# Mutating a minibinder against ribosomal protein uS8

The target is uS8, a protein of the small ribosomal subunit, from Methanosphaerula palustris.

Target sequence: MSRQNTIADAMSALKNAGDCGKPECILEPSSKLLGAMLRIMQDAGYIGSFDMIDDGRGGQFRVHLSGRINKCGAITPRYSVGLDELEYWETRYLPGKNFGLLILSTSRGVLTHNQARQNGIGGELLGFVY

Starting binder, 71 residues: PPSLSELLDEFFAPRRNQRRVFRAARERGISLRDFGRLIAALDAGQADSPADVRLERAIREIIREEYARAQ

The predicted pose of the binder on its target:
Amino acid sequence: MSRQNTIADAMSALKNAGDCGKPECILEPSSKLLGAMLRIMQDAGYIGSFDMIDDGRGGQFRVHLSGRINKCGAITPRYSVGLDELEYWETRYLPGKNFGLLILSTSRGVLTHNQARQNGIGGELLGFVY
Amino acid sequence: PPSLSELLDEFFAPRRNQRRVFRAARERGISLRDFGRLIAALDAGQADSPADVRLERAIREIIREEYARAQ
Repeated sequence: MSRQNTIADAMSALKNAGDCGKPECILEPSSKLLGAMLRIMQDAGYIGSFDMIDDGRGGQFRVHLSGRINKCGAITPRYSVGLDELEYWETRYLPGKNFGLLILSTSRGVLTHNQARQNGIGGELLGFVY
Repeated sequence: PPSLSELLDEFFAPRRNQRRVFRAARERGISLRDFGRLIAALDAGQADSPADVRLERAIREIIREEYARAQ
């Protein structure tokens, strides 16, 4: 059995809730990393708003779903990738050119693959959405 | 036997191995776009053309050679 991966669990819950047509989804535990990923997805229009809920434990995110996620997930392990390797990962995980997002952890924060290119930096692959 | 994507996922955890495989692919005229497309197609069960078969064979050879060098 795999070790627990809270980002992978959260991304699976998000995908499953979207597949079921639910209007919202609760993700736990909250974290700065998960929040940054949700912000990217919100800014790109894949989800609606989200709020942090203090549940007296690790916290939760309540995410409003817009029905725009076709697929999302974590990428495990978190491969370290440079600019010159991004195209492989993009074409492997995303269905077409300029369609969907890879999400990376970088020295400049959590960015999309396009933002990483614009900044001239690589990072660690976290997940994808489209 | 493991799929090509499974072999690559294990081998690619160290970034040095990614760089070696991608360099070898470029030396054979295989773009990273074609490489990624093939892996996606193989995982979807959609890599049937003669060109895809040749590409898969070339990539498996690269992996074999680079795995041997990493020992």

The site centres on a target helix bearing acidic Asp84, Glu85 and Glu87, aromatic Tyr88 and Trp89, and Thr91 and Arg92. Neighbouring loop residues include Pro77, Tyr79, Ser80, Val81 and Lys97.

All structures and changes in binding described here are computed, not measured. Each design is compared with the parent sequence, the best so far. Mutated residues are the binder's, and the partners they touch are the target's.

1. Phe12 in helix 1 rests against the target's Tyr79, Tyr88 and Trp89. In helix 3, Phe35 meets Tyr88, and Gly36 grazes Tyr88, Thr91 and Arg92. With Phe12 to Tyr, Phe35 to Tyr and Gly36 to Pro, does the binder become less sticky? Prediction: Yes, far less sticky, with no reliable bound arrangement. Proline may disrupt the helix, or the added hydroxyls may be costly to bury, but the effects cannot be separated.

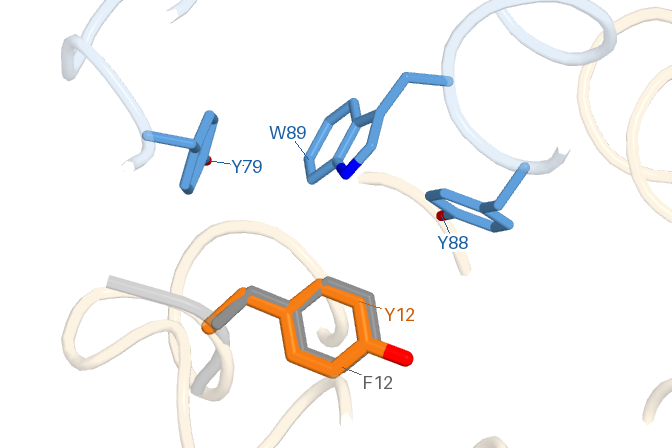
Phe12 to Tyr, overlaid on the parent's pose near Tyr79, Tyr88 and Trp89, with the old side chain gray, the new orange and target residues blue. Here and below, any dashes link polar atoms that lie close in one sampled model; the text follows the consensus of the predictions, so the two can differ.

2. Gly36 lies just within reach of Tyr88, Thr91 and Arg92. Following Gly36 to Ala alone, how does the binder compare with the parent sequence? Prediction: It binds far worse and cannot be placed with confidence. Alanine normally suits helices, so the likely trouble is that even a methyl group crowds the target here.

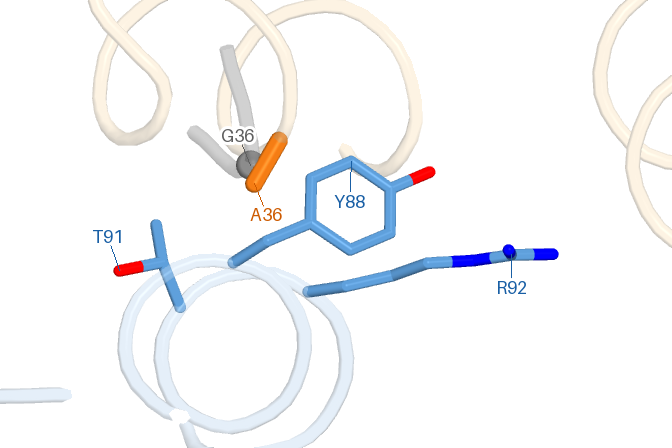
Gly36 to Ala beside target Tyr88, Thr91 and Arg92.

3. Ile39 in helix 3 leans on Tyr88 and Arg92. Does Ile39 to Glu render the binder less effective? Prediction: Yes, far less effective, and no dependable complex emerges. Although glutamate could in principle pair with arginine, this position probably needs a nonpolar surface.

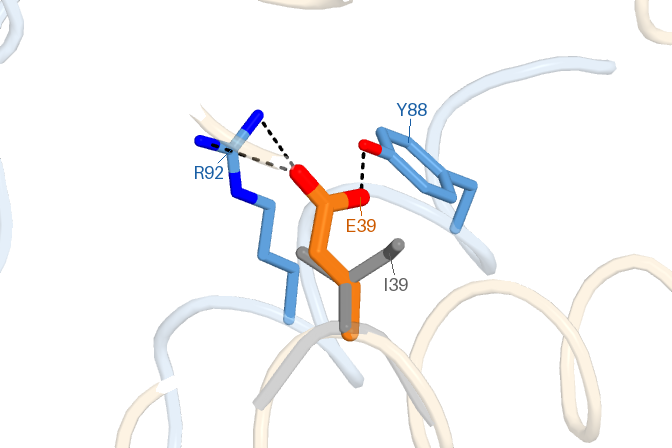
Ile39 to Glu beside target Tyr88 and Arg92.

4. In helix 1, Asp9 hydrogen-bonds to Tyr79 and forms a salt bridge with Arg92, while Ala13 brushes Pro77 and Tyr79. Phe22 in helix 2 contacts Glu85 and Tyr88. Do Asp9 to Tyr, Ala13 to Lys and Phe22 to Val together improve binding? Prediction: No, a large regression, leaving the binder's position uncertain. Losing the salt bridge or shrinking residue 22 could each contribute.

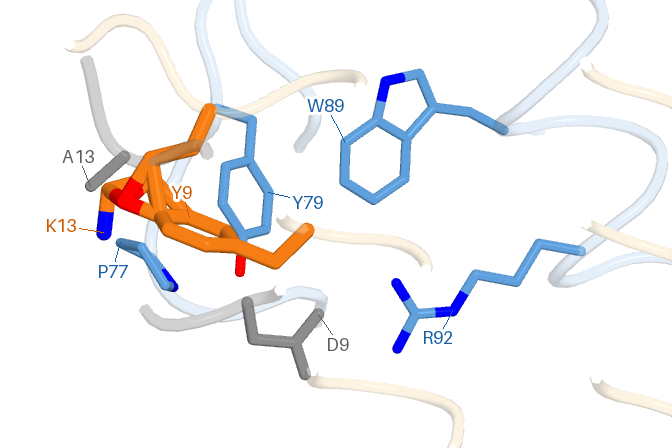
Asp9 to Tyr and Ala13 to Lys, overlaid on the parent's pose near target Pro77, Tyr79, Trp89 and Arg92.

5. Ala13 only skims Pro77 and Tyr79. Will the target be bound less tightly after Ala13 to Glu? Prediction: No, about equally tightly. Glutamate settles against Pro77, but this contact apparently adds little. The starting design remains the parent sequence.

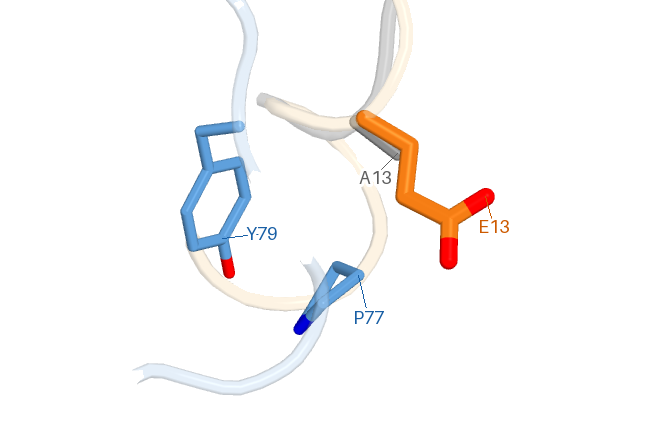
Ala13 to Glu beside target Pro77 and Tyr79.

6. Leu7 in helix 1, Pro14 in a loop and Tyr67 in helix 4 make no lasting target contact. With Leu7 to Gln, Pro14 to Asn and Tyr67 to Leu, does the binder become less sticky? Prediction: No, it becomes stickier. The replacements also lack lasting contacts, so the interface does not explain the gain, and none can be credited individually. All three enter the parent sequence.

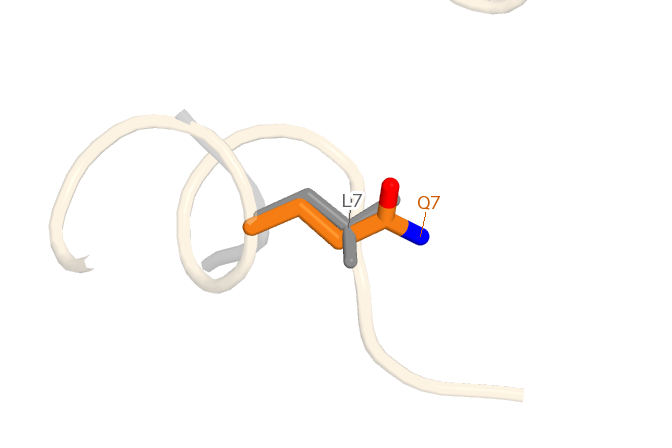
Leu7 to Gln, with no target residue near enough to draw.

7. Leu8 in helix 1 lightly touches Tyr88. Following Leu8 to Lys, how does binding compare with that of the parent sequence? Prediction: It is far worse. Lysine presses against Arg92, and repulsion between their positive charges is a likely cause. A new salt bridge from binder Asp43 to Arg92 does not compensate.

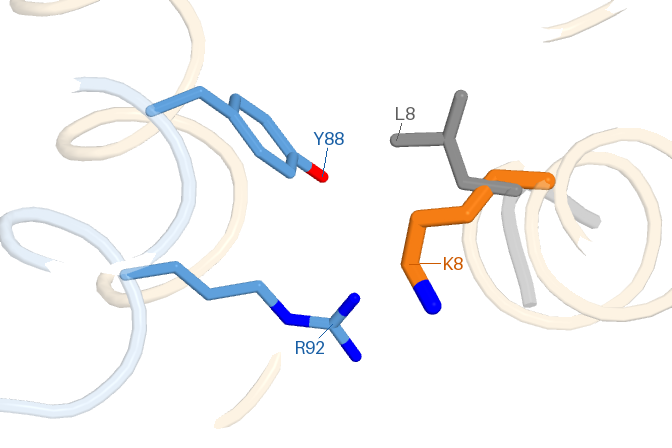
Leu8 to Lys beside target Tyr88 and Arg92.

8. Leu8 grazes Tyr88, Arg19 in helix 2 grazes Glu85, and Phe22 lies against both target residues. Do Leu8 to Phe, Arg19 to Lys and Phe22 to Leu render the binder less effective? Prediction: Yes, far less effective. Phe8 has no persistent contact, Lys19 brushes Asp84 and Glu85, and Leu22 keeps the old partners. Some contacts appear elsewhere, including binder Asp43's salt bridge, but binder Asp9 loses its backbone hydrogen bond to Tyr79, and binder Arg15 and Arg33 lose some packing. The combination may unsettle the wider fit.

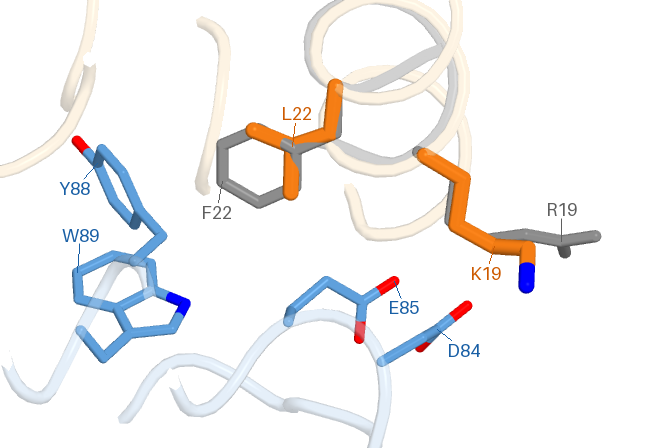
Phe22 to Leu and Arg19 to Lys beside target Asp84, Glu85, Tyr88 and Trp89.

9. Phe35 sits against Tyr88. Does Phe35 to Ile represent an improvement? Prediction: No, binding is about the same. Isoleucine keeps the contact, suggesting that a nonpolar side chain suffices without a ring. Binder Ser5 and Asp43 gain a hydrogen bond and a salt bridge, respectively, to Arg92, but the mutation is not kept.

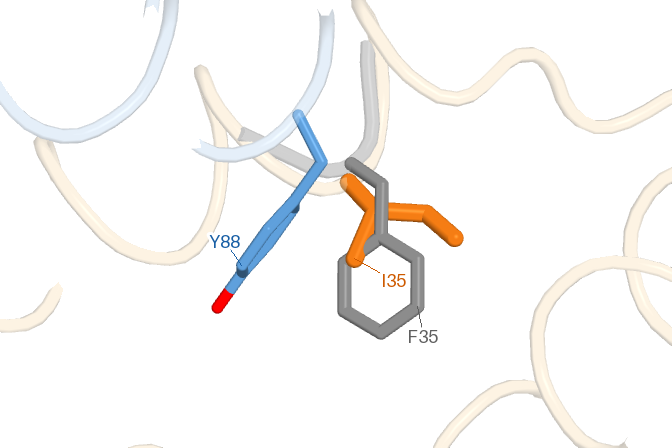
Phe35 to Ile beside target Tyr88.

10. Asp9 holds Tyr79 and Arg92, and Phe12 nestles among the target's aromatic rings. Arg33 in helix 3 forms a salt bridge with Glu87 and a backbone hydrogen bond with Thr91. Will the target be bound less tightly after Asp9 to Met, Phe12 to Tyr and Arg33 to Asn? Prediction: Yes, far less tightly, with no trustworthy placement. Removing charges from both salt bridges is a plausible cause, though the tyrosine may also contribute.

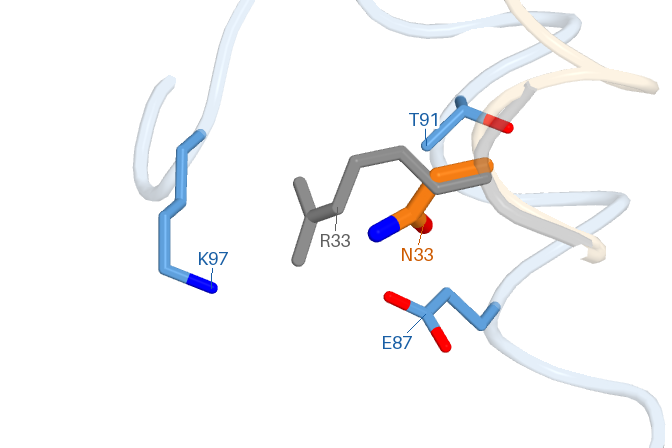
Arg33 to Asn, overlaid on the parent's pose near target Glu87, Thr91 and Lys97.

11. Ile39 contacts Tyr88 and Arg92. With Ile39 to Phe, does the binder become less sticky? Prediction: Yes, less sticky. Phenylalanine keeps both partners, and binder Asp43 again pairs with Arg92. The penalty is milder than with glutamate, suggesting that nonpolar character helps but the larger ring fits less well.

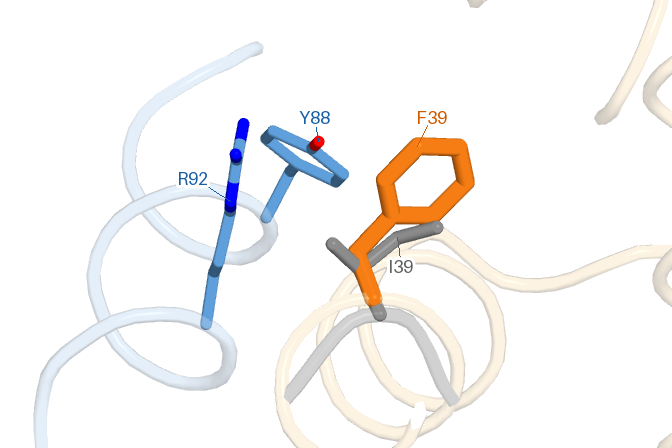
Ile39 to Phe beside target Tyr88 and Arg92.

12. Ile63 in helix 4 has no sustained contact with the target. Following Ile63 to Tyr, how does the binder compare with the parent sequence? Prediction: It binds better. Tyrosine makes no sustained contact either, and binder Asp9 loses its packing against Tyr79, so contacts leave the gain unexplained. The mutation is carried forward.

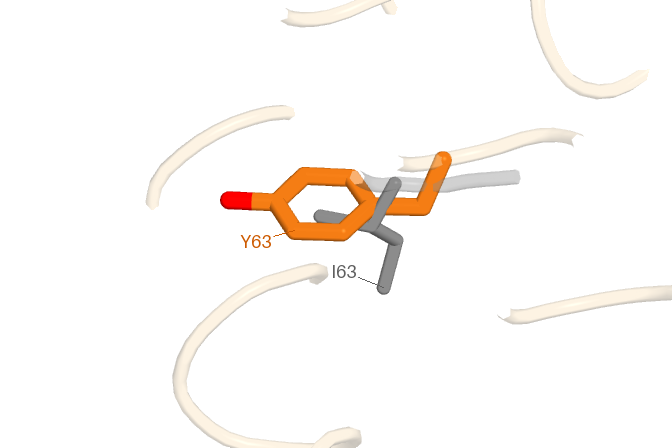
Ile63 to Tyr, with no target residue near enough to draw.

13. Phe35 presents its ring to Tyr88. Does Phe35 to Asp render the binder less effective? Prediction: Yes, far less effective, with no well-defined complex. Since isoleucine is tolerated, the probable fault is putting a short, charged side chain where nonpolar packing is needed.

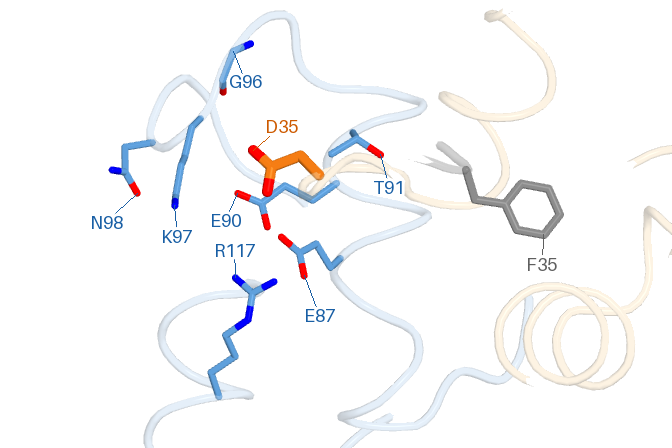
Phe35 to Asp, overlaid on the parent's pose, with target residues including Glu87, Glu90, Thr91 and Lys97.

14. Phe22 rests on Glu85 and Tyr88. Does Phe22 to Trp represent an improvement? Prediction: No, a large regression. The binder shifts, Trp22 merely brushes the target's Asn70 and Phe99, and binder Gln18 loses its hold on Ser80 and Trp89. The larger ring probably cannot fit the original space. Smaller residues here appear only alongside other mutations, so their own effects are unknown.

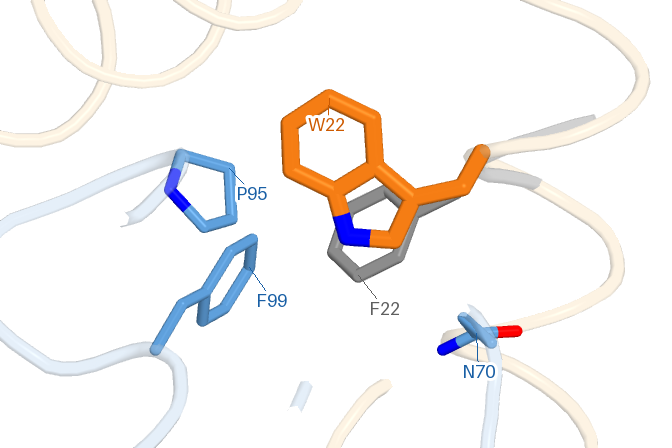
Phe22 to Trp, with the old binder overlaid on the new pose near target Asn70, Pro95 and Phe99.

15. Ala40 in helix 3 only just reaches Thr91 and Arg92 in the parent sequence. Will the target be bound less tightly after Ala40 to Glu? Prediction: No, more tightly. Glutamate lies against Arg92 and forms a salt bridge with it, which likely outweighs binder Arg33's lost packing against Thr91. The mutation joins the parent sequence.

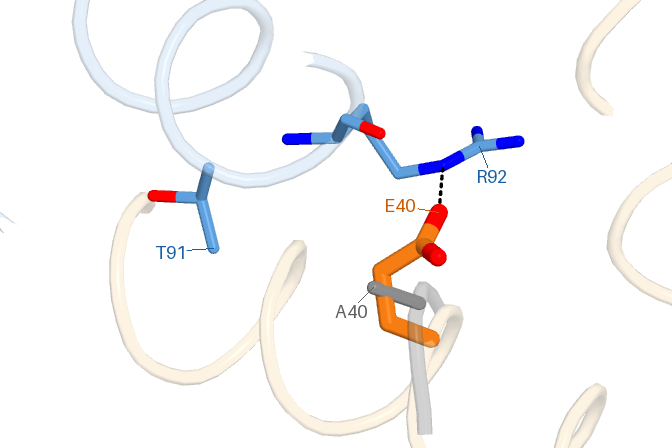
Ala40 to Glu beside target Thr91 and Arg92.

16. Arg15 in helix 2 contacts Ser80 and Val81 and pairs with Glu85. Gly36 skims the target helix, and Ile39 meets Arg92. With Arg15 to Lys, Gly36 to Ile and Ile39 to Val, does the binder become less sticky? Prediction: Yes, far less sticky, and its placement is unresolved. The alanine result makes crowding at position 36 a reasonable suspect, although this design does not isolate it.

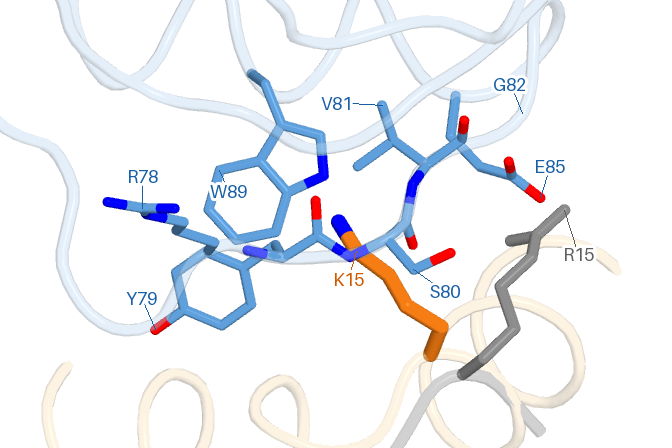
Arg15 to Lys, overlaid on the parent's pose, with target residues including Ser80, Val81 and Glu85.

Design 15 is the best overall and is predicted to bind far better than the start. It carries Leu7 to Gln, Pro14 to Asn, Ala40 to Glu, Ile63 to Tyr and Tyr67 to Leu.

Final sequence: PPSLSEQLDEFFANRRNQRRVFRAARERGISLRDFGRLIEALDAGQADSPADVRLERAIREIYREELARAQ

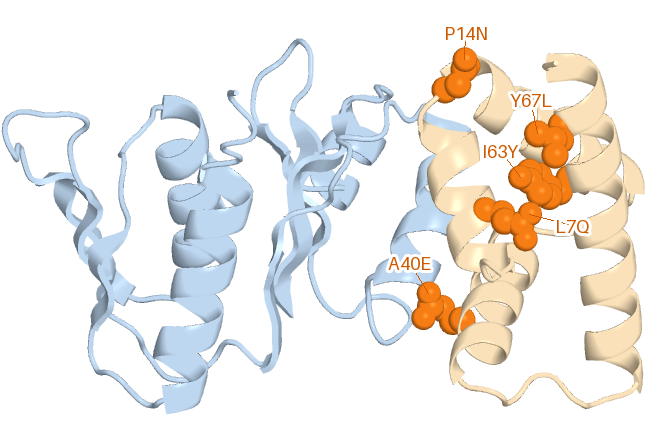
The final complex, with the target pale blue, the binder pale orange and side chains that differ from the start as orange spheres.

The predictions favor a nonpolar centre around the target's Tyr88, supplied by binder Phe12, Phe22, Leu32 and either Phe or Ile at 35, with Ile39 alongside and glycine leaving room at 36. Around it they favor complementary charges: binder Asp9 and Glu40 pair with target Arg92, while binder Arg15, Arg26 and Arg33 pair with target Glu85, Asp84 and Glu87, respectively. Hydrogen bonds join binder Asp9 to Tyr79 and binder Gln18 to Ser80 and Trp89. Of these polar residues, only Glu40 is tested alone.

Positions away from the interface can also improve predicted binding, for reasons the contacts do not reveal. The changes to avoid in the binder, by these predictions, are a side chain at 36, extra bulk at 22 or 39, an acid at 35 or 39, and a positive charge at 8 beside the target's Arg92.